# Substitutions in an antibody Fv modelled against general stress protein 14

The target was general stress protein 14 from Bacillales.

Target sequence: MKTLVIVTHPNMDLSRVNKAWVDELQKQGDITVHELFKAYPDENIDVSREQQLVEAHDRIIFQFPLFWYSTPALLKRWFDSVLQYGWAFGPEGTKTAGKEIGVAVSTYGSEASYQPSGSNRFTLQEILRPIEATAHFISASYLPHFSLSDVSNLTDERLVQSRKDYIRYIKNEKQIVNA

Starting Fv, with the heavy chain (HC) and light chain (LC) each numbered sequentially: VH: QVQLVQSGAEVKKPGASVKVSCKASGYTSTDFYISWVRQAPGQGLEWMGVINQHGQTKYAQKLQGRVTMTTDTSTSTAYMELRSLRSDDTAVYYCARNRSGAMDVWGQGTTVTVSS VL: DIQMTQSPSSLSASVGDRVTITCRASEDISKYLSWYQQKPGKAPKLLIYAADNLETGVPSRFSGSGSGTDFTLTISSLQPEDFATYYCQQGLRRITFGQGTKLEIK

The predicted pose of the binder on its target:
């Protein structure tokens, strides 16, 4: 199982969680870490290069902080540019078929706030539905998401546990989110 | 110029399998996609699936689990195998090259008859 | 799956007539639509791809138009060799065909 983690954070040096997750991933032998803002500081995505990276891997994890209930803008640009007709979808769009897609998301809001009765009104699963829909559209499977909430109040103990849990998530056997 | 030549007619009993071949002449090393399309007597066209030279496939939802498509790049030949045949699988089976979301080159067709 | 509905199912026309055939998709397919001609006992022949692009070798009397859900094939001046069955095909997702339109000589 070859895993690609596409990391999108505009200020990694200021990110306690996303930086710790990347540091943990880089200790692993079979995990490729690709930091979009580092690769594309001018936000001009090399579509051919990104497509080659995706083709070389079986599992693609999008790692990002939740920005306004969505991805950072550069990741949205990546989706719009890279997932092309005749590559990801259409009759000749077979290059992502059978791959697994997952999300690793950090949130400012607490886990309890992502509930109908919470201040964010919706579960993280509901907020991430556009990515789940994208996975199905490109003939990939969608994994249950991984998350760490309430990052502004994060203890060292929770961060250490999250690093371990993230590797467990990355290395789990195939998991398909039921409709 | 690409030409697609298919194997000959087949007569099968219900429950059997059939494997139709499609040999390409002029086939290149670029990505090449071959669709399979069938047409029952007096009926319209039904797409079955597509395969490329790397063995990547998409199958029609109705046929998922009963159809297997393969390629042999050394002979420039695509294969379609349909299992657990029923009488309503009687049809002419075409292979066709996919390009730009359409099928621009077609084989001559292979008649498969499924009868008890 | 995306359903493709052609109208009419059949029509009779004379040589020289202008003929239109319509195809409606059950959902927005952008411009990912193709048209085929099929004569009895023969494989289909591609006429139009991506809604309005004429395939090489196809006479200019054939044209396609539309986007989204509604598409049209037009034959500007019908010739004797144009009597055939015509199919539309969407290519956004798993391929599906319309049910066909039989064009007969009057």
């Amino acid at each position: 199982m070859k895993t690609l983690v596409i990391v999108t954070h505009p200020n990694m040096d200021l990110s306690r969680v996303n930086k710790a997750w990347v540091d943990e991933l880089q200790k692993q032998g079979d995990i490729t870490v690709h930091e979009l803002f580092k690769a594309y500081p001018d936000e001009n995505i090399d579509v051919s290069r990104e497509q080659q990276l995706v083709e070389a891997h079986d599992r693609i994890i999008f790692q990002f902080p939740l920005f306004w209930y969505s991805t950072p803008a550069l990741l949205k640009r990546w989706f719009d540019s890279v997932l092309q007709y005749g590559w990801a979808f259409g009759p000749e769009g077979t290059k992502t078929a059978g791959k697994e897609i997952g999300v690793a998301v950090s949130t400012y809001g607490s886990e309890a706030s992502y509930q109908p009765s919470g201040s964010n009104r919706f579960t993280l699963q509901e907020i991430l539905r556009p990515i789940e829909a994208t996975a199905h559209f490109i003939s990939a499977s969608y994994l249950p998401h991984f998350s760490l909430s309430d990052v502004s109040n994060l203890t060292d103990e929770r961060l250490v546990q999250s690093r371990k849990d993230y590797i467990r998530y990355i290395k789990n056997e195939k998991q398909i989110v039921n409709a | 110029q690409v030409q697609l030549v298919q194997s000959g007619a087949e007569v099968k009993k219900p429950g059997a399998s059939v494997k139709v071949s499609c040999k390409a002449s002029g086939y290149t090393s670029t990505d090449f996609y071959i669709s399979w399309v069938r047409q029952a007597p007096g009926q319209g066209l039904e797409w079955m699936g597509v395969i490329n030279q790397h063995g990547q496939t998409k199958y029609a939802q109705k046929l998922q689990g009963r159809v297997t498509m393969t390629t042999d790049t050394s002979t420039s030949t695509a294969y379609m195998e349909l299992r657990s045949l029923r009488s309503d699988d009687t049809a002419v089976y075409y292979c066709a090259r996919n390009r730009s979301g359409a099928m621009d080159v077609w084989g001559q067709g292979t008649t498969v008859t499924v009868s008890s | 799956d995306i359903q493709m509905t052609q109208s009419p199912s059949s029509l009779s026309a004379s040589v020289g007539d202008r003929v239109t055939i319509t195809c409606r998709a059950s959902e927005d397919i952008s411009k990912y639509l193709s048209w085929y001609q099929q004569k009895p006992g023969k494989a289909p022949k591609l006429l139009i791809y991506a809604a309005d692009n004429l395939e090489t070798g196809v006479p200019s009397r054939f044209s396609g138009s539309g986007s989204g859900t509604d598409f049209t094939l037009t034959i500007s001046s019908l010739q004797p060799e144009d009597f055939a069955t015509y199919y539309c095909q969407q290519g956004l997702r798993r391929i599906t065909f319309g049910q066909g339109t039989k064009l007969e000589i009057k």

All structures were computer models, and the binding outcomes drawn from them were predictions rather than measurements.

## CDR-H3, CDR-L1 and CDR-H1 near target Y85 and E92

In round 1, HC S100K/G101L with LC Y32R was predicted to weaken binding greatly relative to the starting design, which remained the parent. In that design, the backbone of HC G101 hydrogen-bonded to target E92, HC S100 grazed target Y85 and E92, and LC Y32 packed against target Y85. The variant could not be placed reliably on the target. Extra bulk in CDR-H3 may have crowded E92, or arginine may have been a poor replacement for the aromatic ring, but the three changes could not be separated.

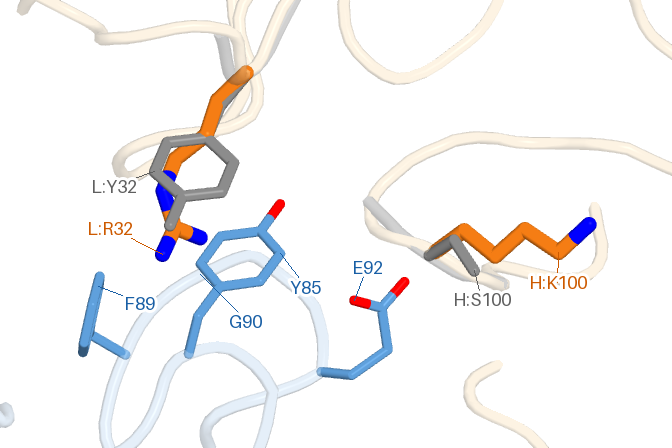
LC Y32R and HC S100K, with the variant laid onto the parent's pose near target Y85, F89, G90 and E92 (old side chains gray, new ones orange, target residues blue). Dashes in these pictures mark polar contacts in a single prediction; only those that persist from model to model count as bonds in the text.

Round 2 tested HC Y33P, and the predicted effect was strongly negative. This CDR-H1 tyrosine had packed against target E92 and T94 and hydrogen-bonded to both T94 and the backbone of E92. With proline, no dependable binding arrangement emerged. Proline has neither the reach nor the hydroxyl of tyrosine and also constrains the backbone, any of which could have contributed. The parent was retained.

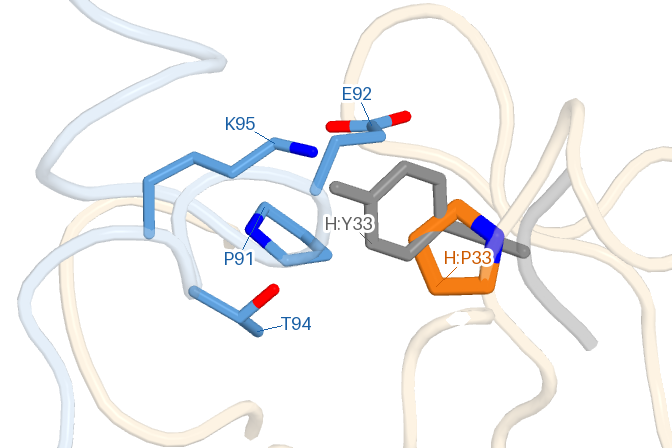
HC Y33P beside target P91, E92, T94 and K95.

## The heavy chain at target T94 and K95

HC N52D, in round 3, was predicted to improve binding and became the new parent. The CDR-H2 asparagine had hydrogen-bonded to target T94. Aspartate kept that bond, packed against T94 and formed a salt bridge with target K95. Because the two side chains are nearly the same shape, the gain probably came from placing a negative charge beside the lysine. It came even though HC Y33 lost its hydrogen bonds to target T94 and the E92 backbone, and HC Q56 lost its bond to T94.

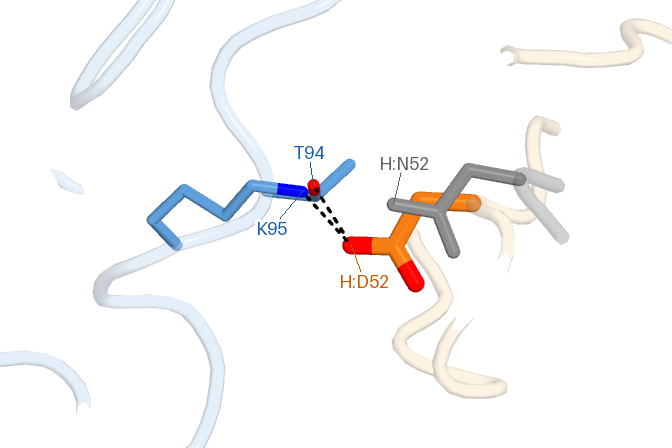
HC N52D beside target T94 and K95.

Round 4 introduced HC Y33K, which gave a much poorer predicted binder and was discarded. In the parent, Y33 packed against target E92 and T94 and now hydrogen-bonded to target K95. Lysine kept only the packing on E92 and formed no salt bridge with it. New contacts elsewhere did not compensate: HC H54 bonded to target K95, HC Q56 packed on target T94, and the HC S100 backbone bonded to target E92. Together with the proline result, this suggested that the tyrosine's broad ring and polar tip suited the site.

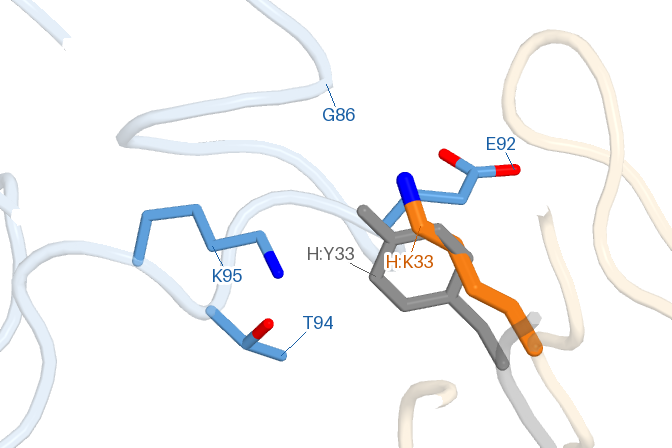
HC Y33K beside target G86, E92, T94 and K95.

In round 5, HC Q56N with LC Y32W/I95V was predicted to strengthen binding, and all three substitutions were carried forward. HC Q56 had only brushed target T94 and A97, whereas the shorter asparagine packed against T94. LC W32 lay against target Y85 as the tyrosine had, and LC V95 took over the isoleucine's contact with target P91. The HC S100 backbone also gained a hydrogen bond to target E92. Each replacement preserved the polar, aromatic or aliphatic character of its position, so a closer fit was a plausible explanation, although no single change could be credited.

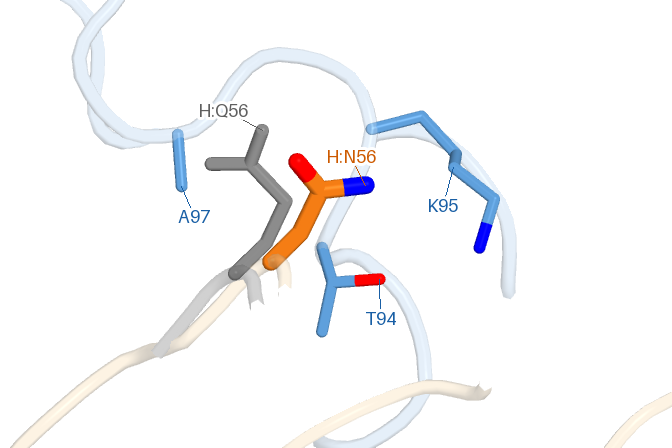
HC Q56N beside target T94, K95 and A97.

## CDR-L3 and the heavy-chain loops around target P91

Round 6 combined HC N98S with LC W32Y/R93K and left predicted binding essentially unchanged, so the parent stood. HC S98 packed on target E92 as the asparagine had, and LC K93 replaced arginine against target F137. The restored LC Y32 contacted target F89 as well as Y85, while the HC S100 backbone bond to target E92 disappeared. These conservative exchanges seemed to be tolerated as a group, though small opposing effects may have cancelled.

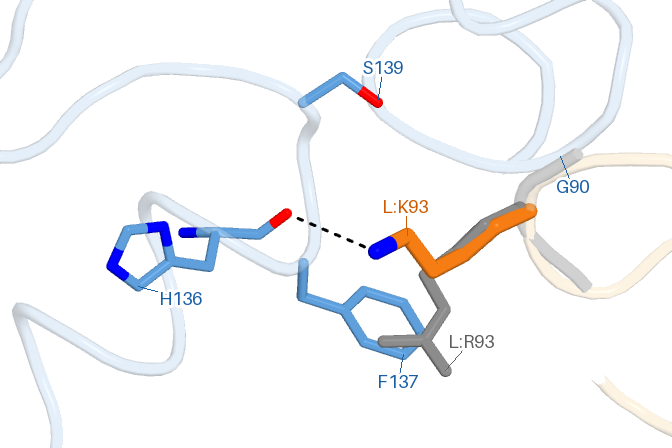
LC R93K beside target G90, H136, F137 and S139.

LC V95D, tested alone in round 7, was predicted to impair binding severely and was rejected. The valine had packed against the nonpolar ring of target P91. The variant adopted a different pose, in which the aspartate formed a salt bridge with target R49, outside the original site. Burying a carboxylate against proline would be costly, which may explain why the earlier arrangement was abandoned. Both isoleucine and valine had offered a hydrocarbon surface there.

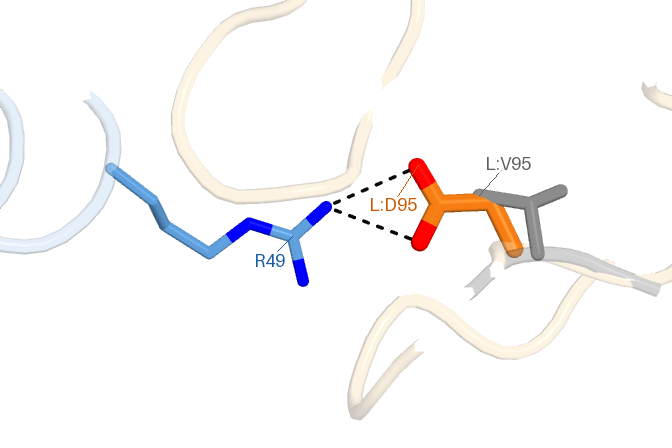
LC V95D and target R49, with the parent laid onto the variant's pose.

The round 8 variant, HC Y33D/N56Q with LC W32Y, was far inferior by the score and was not kept. In the parent, HC Y33 packed on target E92, HC N56 on target T94 and LC W32 on target Y85, but the variant had no reliable pose. Two of the substitutions restored residues from the starting design, so suspicion fell on Y33D, which removed the ring and put a negative charge near E92. That reading agreed with the other results at HC position 33, though this round did not isolate it.

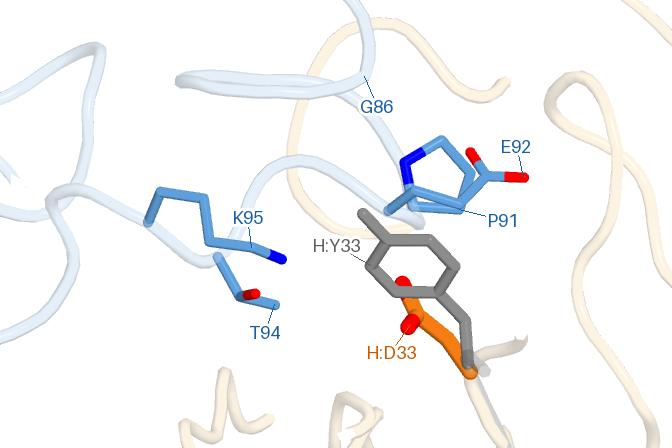
HC Y33D beside target G86, P91, E92, T94 and K95.

For HC D52Y/G101A with LC L92I, in round 9, the predicted effect was heavily negative, and the parent again stood. HC D52 had engaged target T94 and K95, and the HC G101 backbone had bonded to target E92. LC L92 had packed on target F137 and made a backbone-to-backbone hydrogen bond with target G90. Modelling yielded no trustworthy complex for the variant. Tyrosine could not supply the salt bridge, while alanine's methyl group or isoleucine's branching near the main chain might have disturbed the backbone bonds. Their separate contributions were unknown.

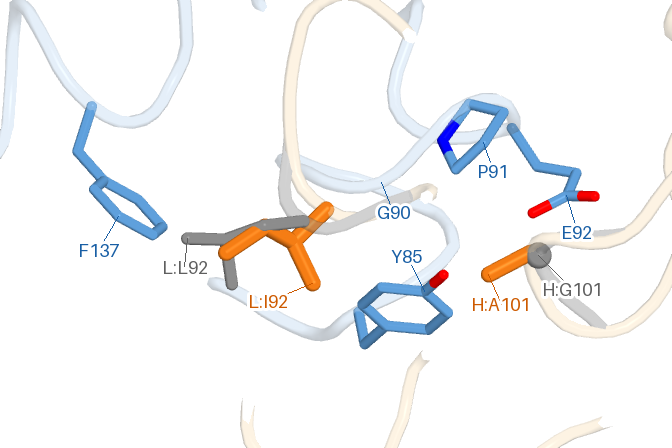
LC L92I and HC G101A, with the variant laid onto the parent's pose near target Y85, G90, P91, E92 and F137.

## CDR-H3 and the neighboring interface loops

Round 10 made the substitution HC R99K, with no appreciable change in predicted binding, and the parent was kept. Both residues hydrogen-bonded to target E92 through the backbone. An interaction made by the main chain would be expected to survive an exchange between two long, basic side chains.

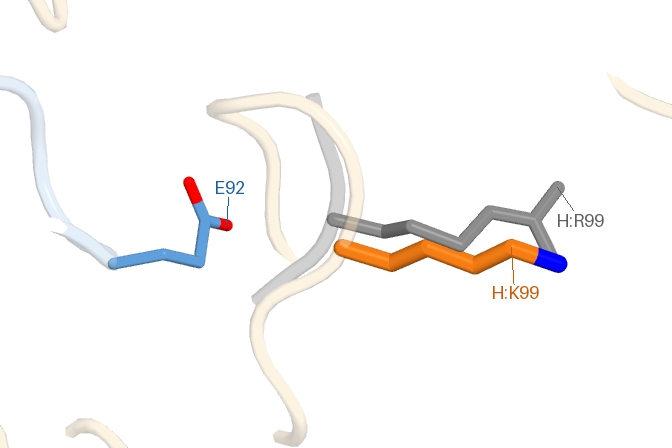
HC R99K beside target E92.

In round 11, HC K58H/S100V/G101I was predicted to weaken binding sharply and was set aside. HC K58 had hydrogen-bonded to the backbone of target G90 and G93 and packed on target A97, while the backbones of HC S100 and G101 bonded to target E92. The variant bound in another pose in the model. HC H58 packed on target D46, HC V100 packed on target L53 and bonded through its backbone to target Q52, and HC I101 made no consistent contact. Losing the lysine's reach or crowding CDR-H3 could each have displaced the Fv. Every variant that replaced HC G101 had fared badly, but always with other changes present.

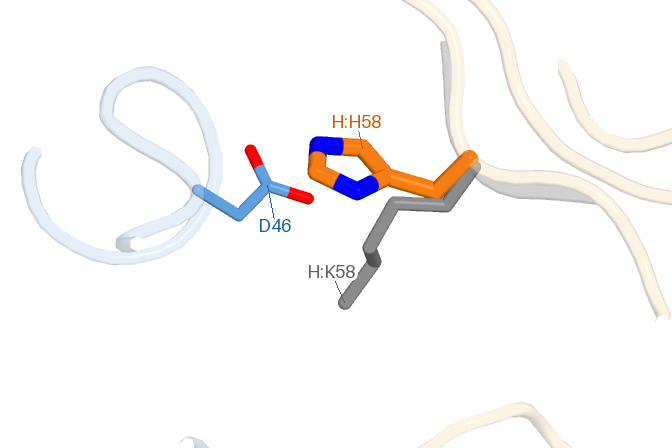
HC K58H and target D46, with the parent laid onto the variant's pose.

LC R93V, in round 12, was about level with the parent by the score and was not adopted. Valine packed against target F137 just as arginine had. In this parent, the position appeared to need only some hydrocarbon surface against the ring, with little dependence on positive charge.

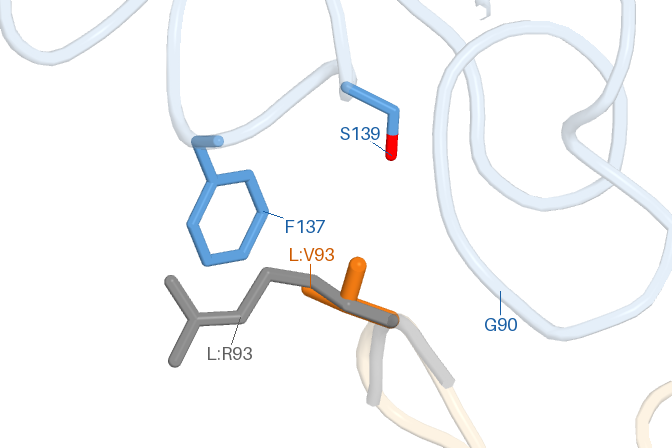
LC R93V beside target G90, F137 and S139.

The predicted effect of HC S100T in round 13 was neutral, leaving the parent in place. Threonine preserved the serine's backbone hydrogen bond to target E92. As at HC position 99, the contact ran through the main chain, and the extra methyl group was apparently accommodated.

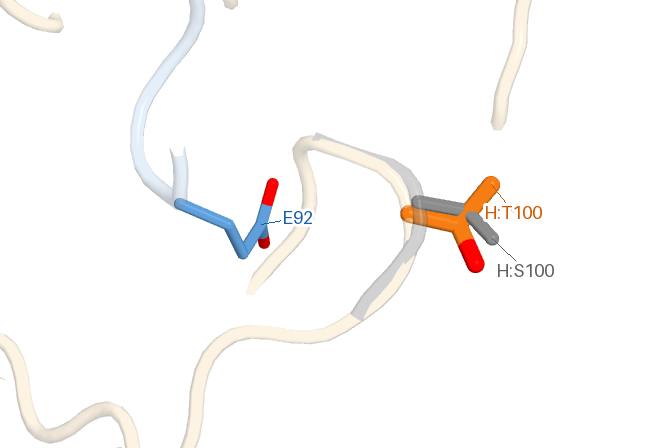
HC S100T beside target E92.

## CDR-H2 and the tip of CDR-L3

Round 14 tested HC D52Q, a far poorer predicted binder that was not carried forward. Glutamine hydrogen-bonded to target T94 and K95 but lacked the aspartate's salt bridge and its packing on T94. HC N56 also lost its packing on T94, although HC Y33 regained a bond to the backbone of target E92. Neutral hydrogen bonds thus seemed not to replace the charge pair, and the longer side chain may have fitted less well.

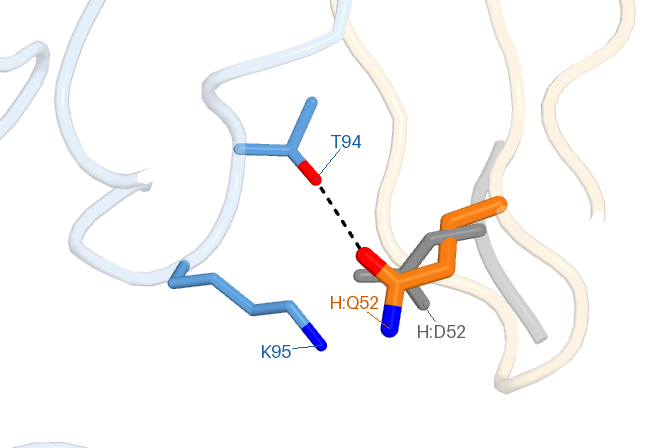
HC D52Q beside target T94 and K95.

In round 15, LC R94F was predicted to improve binding and became the parent. The arginine had made no sustained contact with the target, and phenylalanine only skimmed target S139. The clearer change was next door, where LC R93 gained hydrogen bonds to the backbone of target H136 and F137. The benefit may therefore have been indirect, with phenylalanine settling CDR-L3 so that its neighbor could reach those backbone groups.

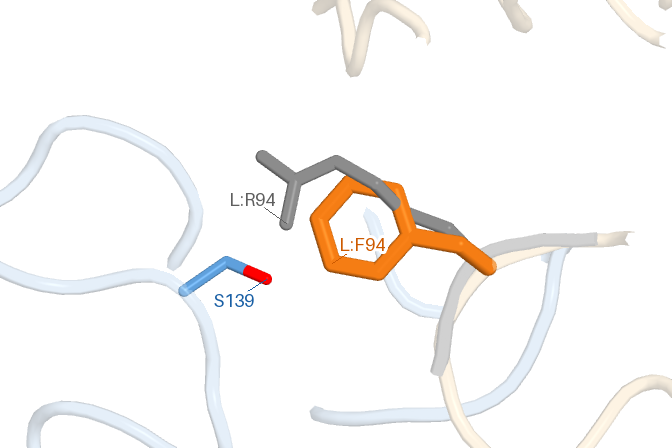
LC R94F beside target S139.

Round 16 introduced HC D52I, which was predicted to impair binding substantially and was rejected. Isoleucine made only marginal contact with target T94, giving up the aspartate's hydrogen bond and packing there and its salt bridge with target K95. HC Y33 lost its bond to K95 and HC K58 its packing on target A97, while HC N98 gained a hydrogen bond to target E92. A nonpolar side chain probably left the threonine hydroxyl and lysine charge without a suitable partner.

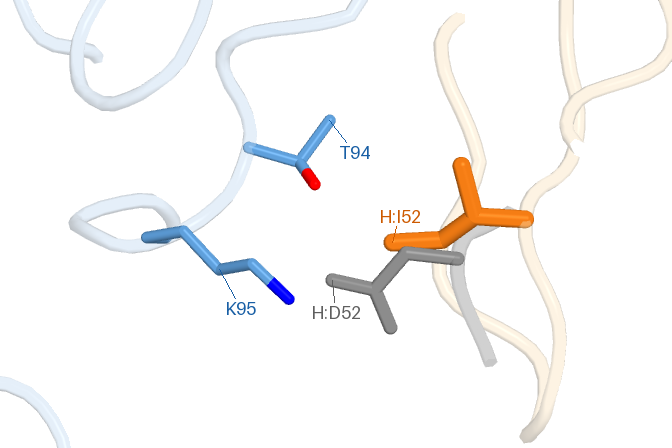
HC D52I beside target T94 and K95.

## The resulting design and the target's preferences

The best design was the round 15 variant, carrying HC N52D/Q56N and LC Y32W/R94F/I95V. It was a far better predicted binder than the starting Fv, and its interface was modelled with confidence.

Final sequence: VH: QVQLVQSGAEVKKPGASVKVSCKASGYTSTDFYISWVRQAPGQGLEWMGVIDQHGNTKYAQKLQGRVTMTTDTSTSTAYMELRSLRSDDTAVYYCARNRSGAMDVWGQGTTVTVSS VL: DIQMTQSPSSLSASVGDRVTITCRASEDISKWLSWYQQKPGKAPKLLIYAADNLETGVPSRFSGSGSGTDFTLTISSLQPEDFATYYCQQGLRFVTFGQGTKLEIK

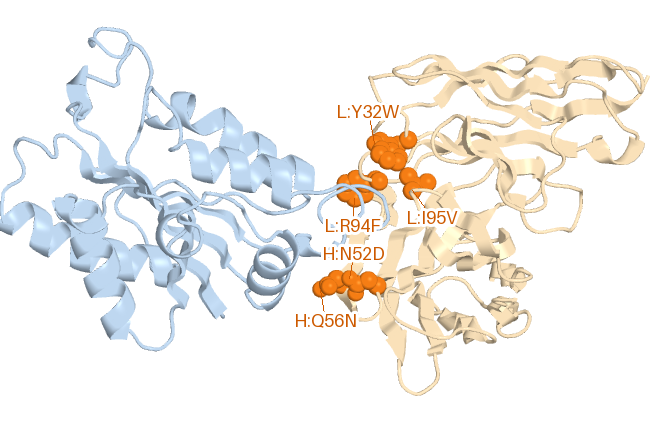
The whole final complex, with the target pale blue, the binder pale orange and side chains that differ from the start shown as orange spheres.

The predictions favored a binder that surrounded the target loop from Y85 to E92 and reached the adjoining T94 and K95. The clearest preferences were a short, acidic side chain at HC 52, paired with target T94 and K95, and tyrosine at HC 33, against target E92 and K95. HC N56 added packing on T94, and HC K58 reached the backbone of target G90 and G93. CDR-H3 held target E92 largely through its backbone and tolerated conservative changes at positions 98 to 100, with glycine the safest choice at 101.

On the light chain, the models favored an aromatic residue at LC 32 against target Y85 and a branched aliphatic residue at LC 95 against target P91. The backbones of LC G91 and L92 bonded to target Y85 and G90, respectively, while LC L92 and R93 covered target F137. Phenylalanine was preferred to arginine at LC 94, where it accompanied new bonds from R93 to the target backbone.

The predictions argued against replacing HC Y33 with proline or a charged residue, losing the acid at HC 52, and placing an acid against target P91. Less certainly, because the evidence came from combined substitutions, they also disfavored enlarging HC G101 or replacing HC K58.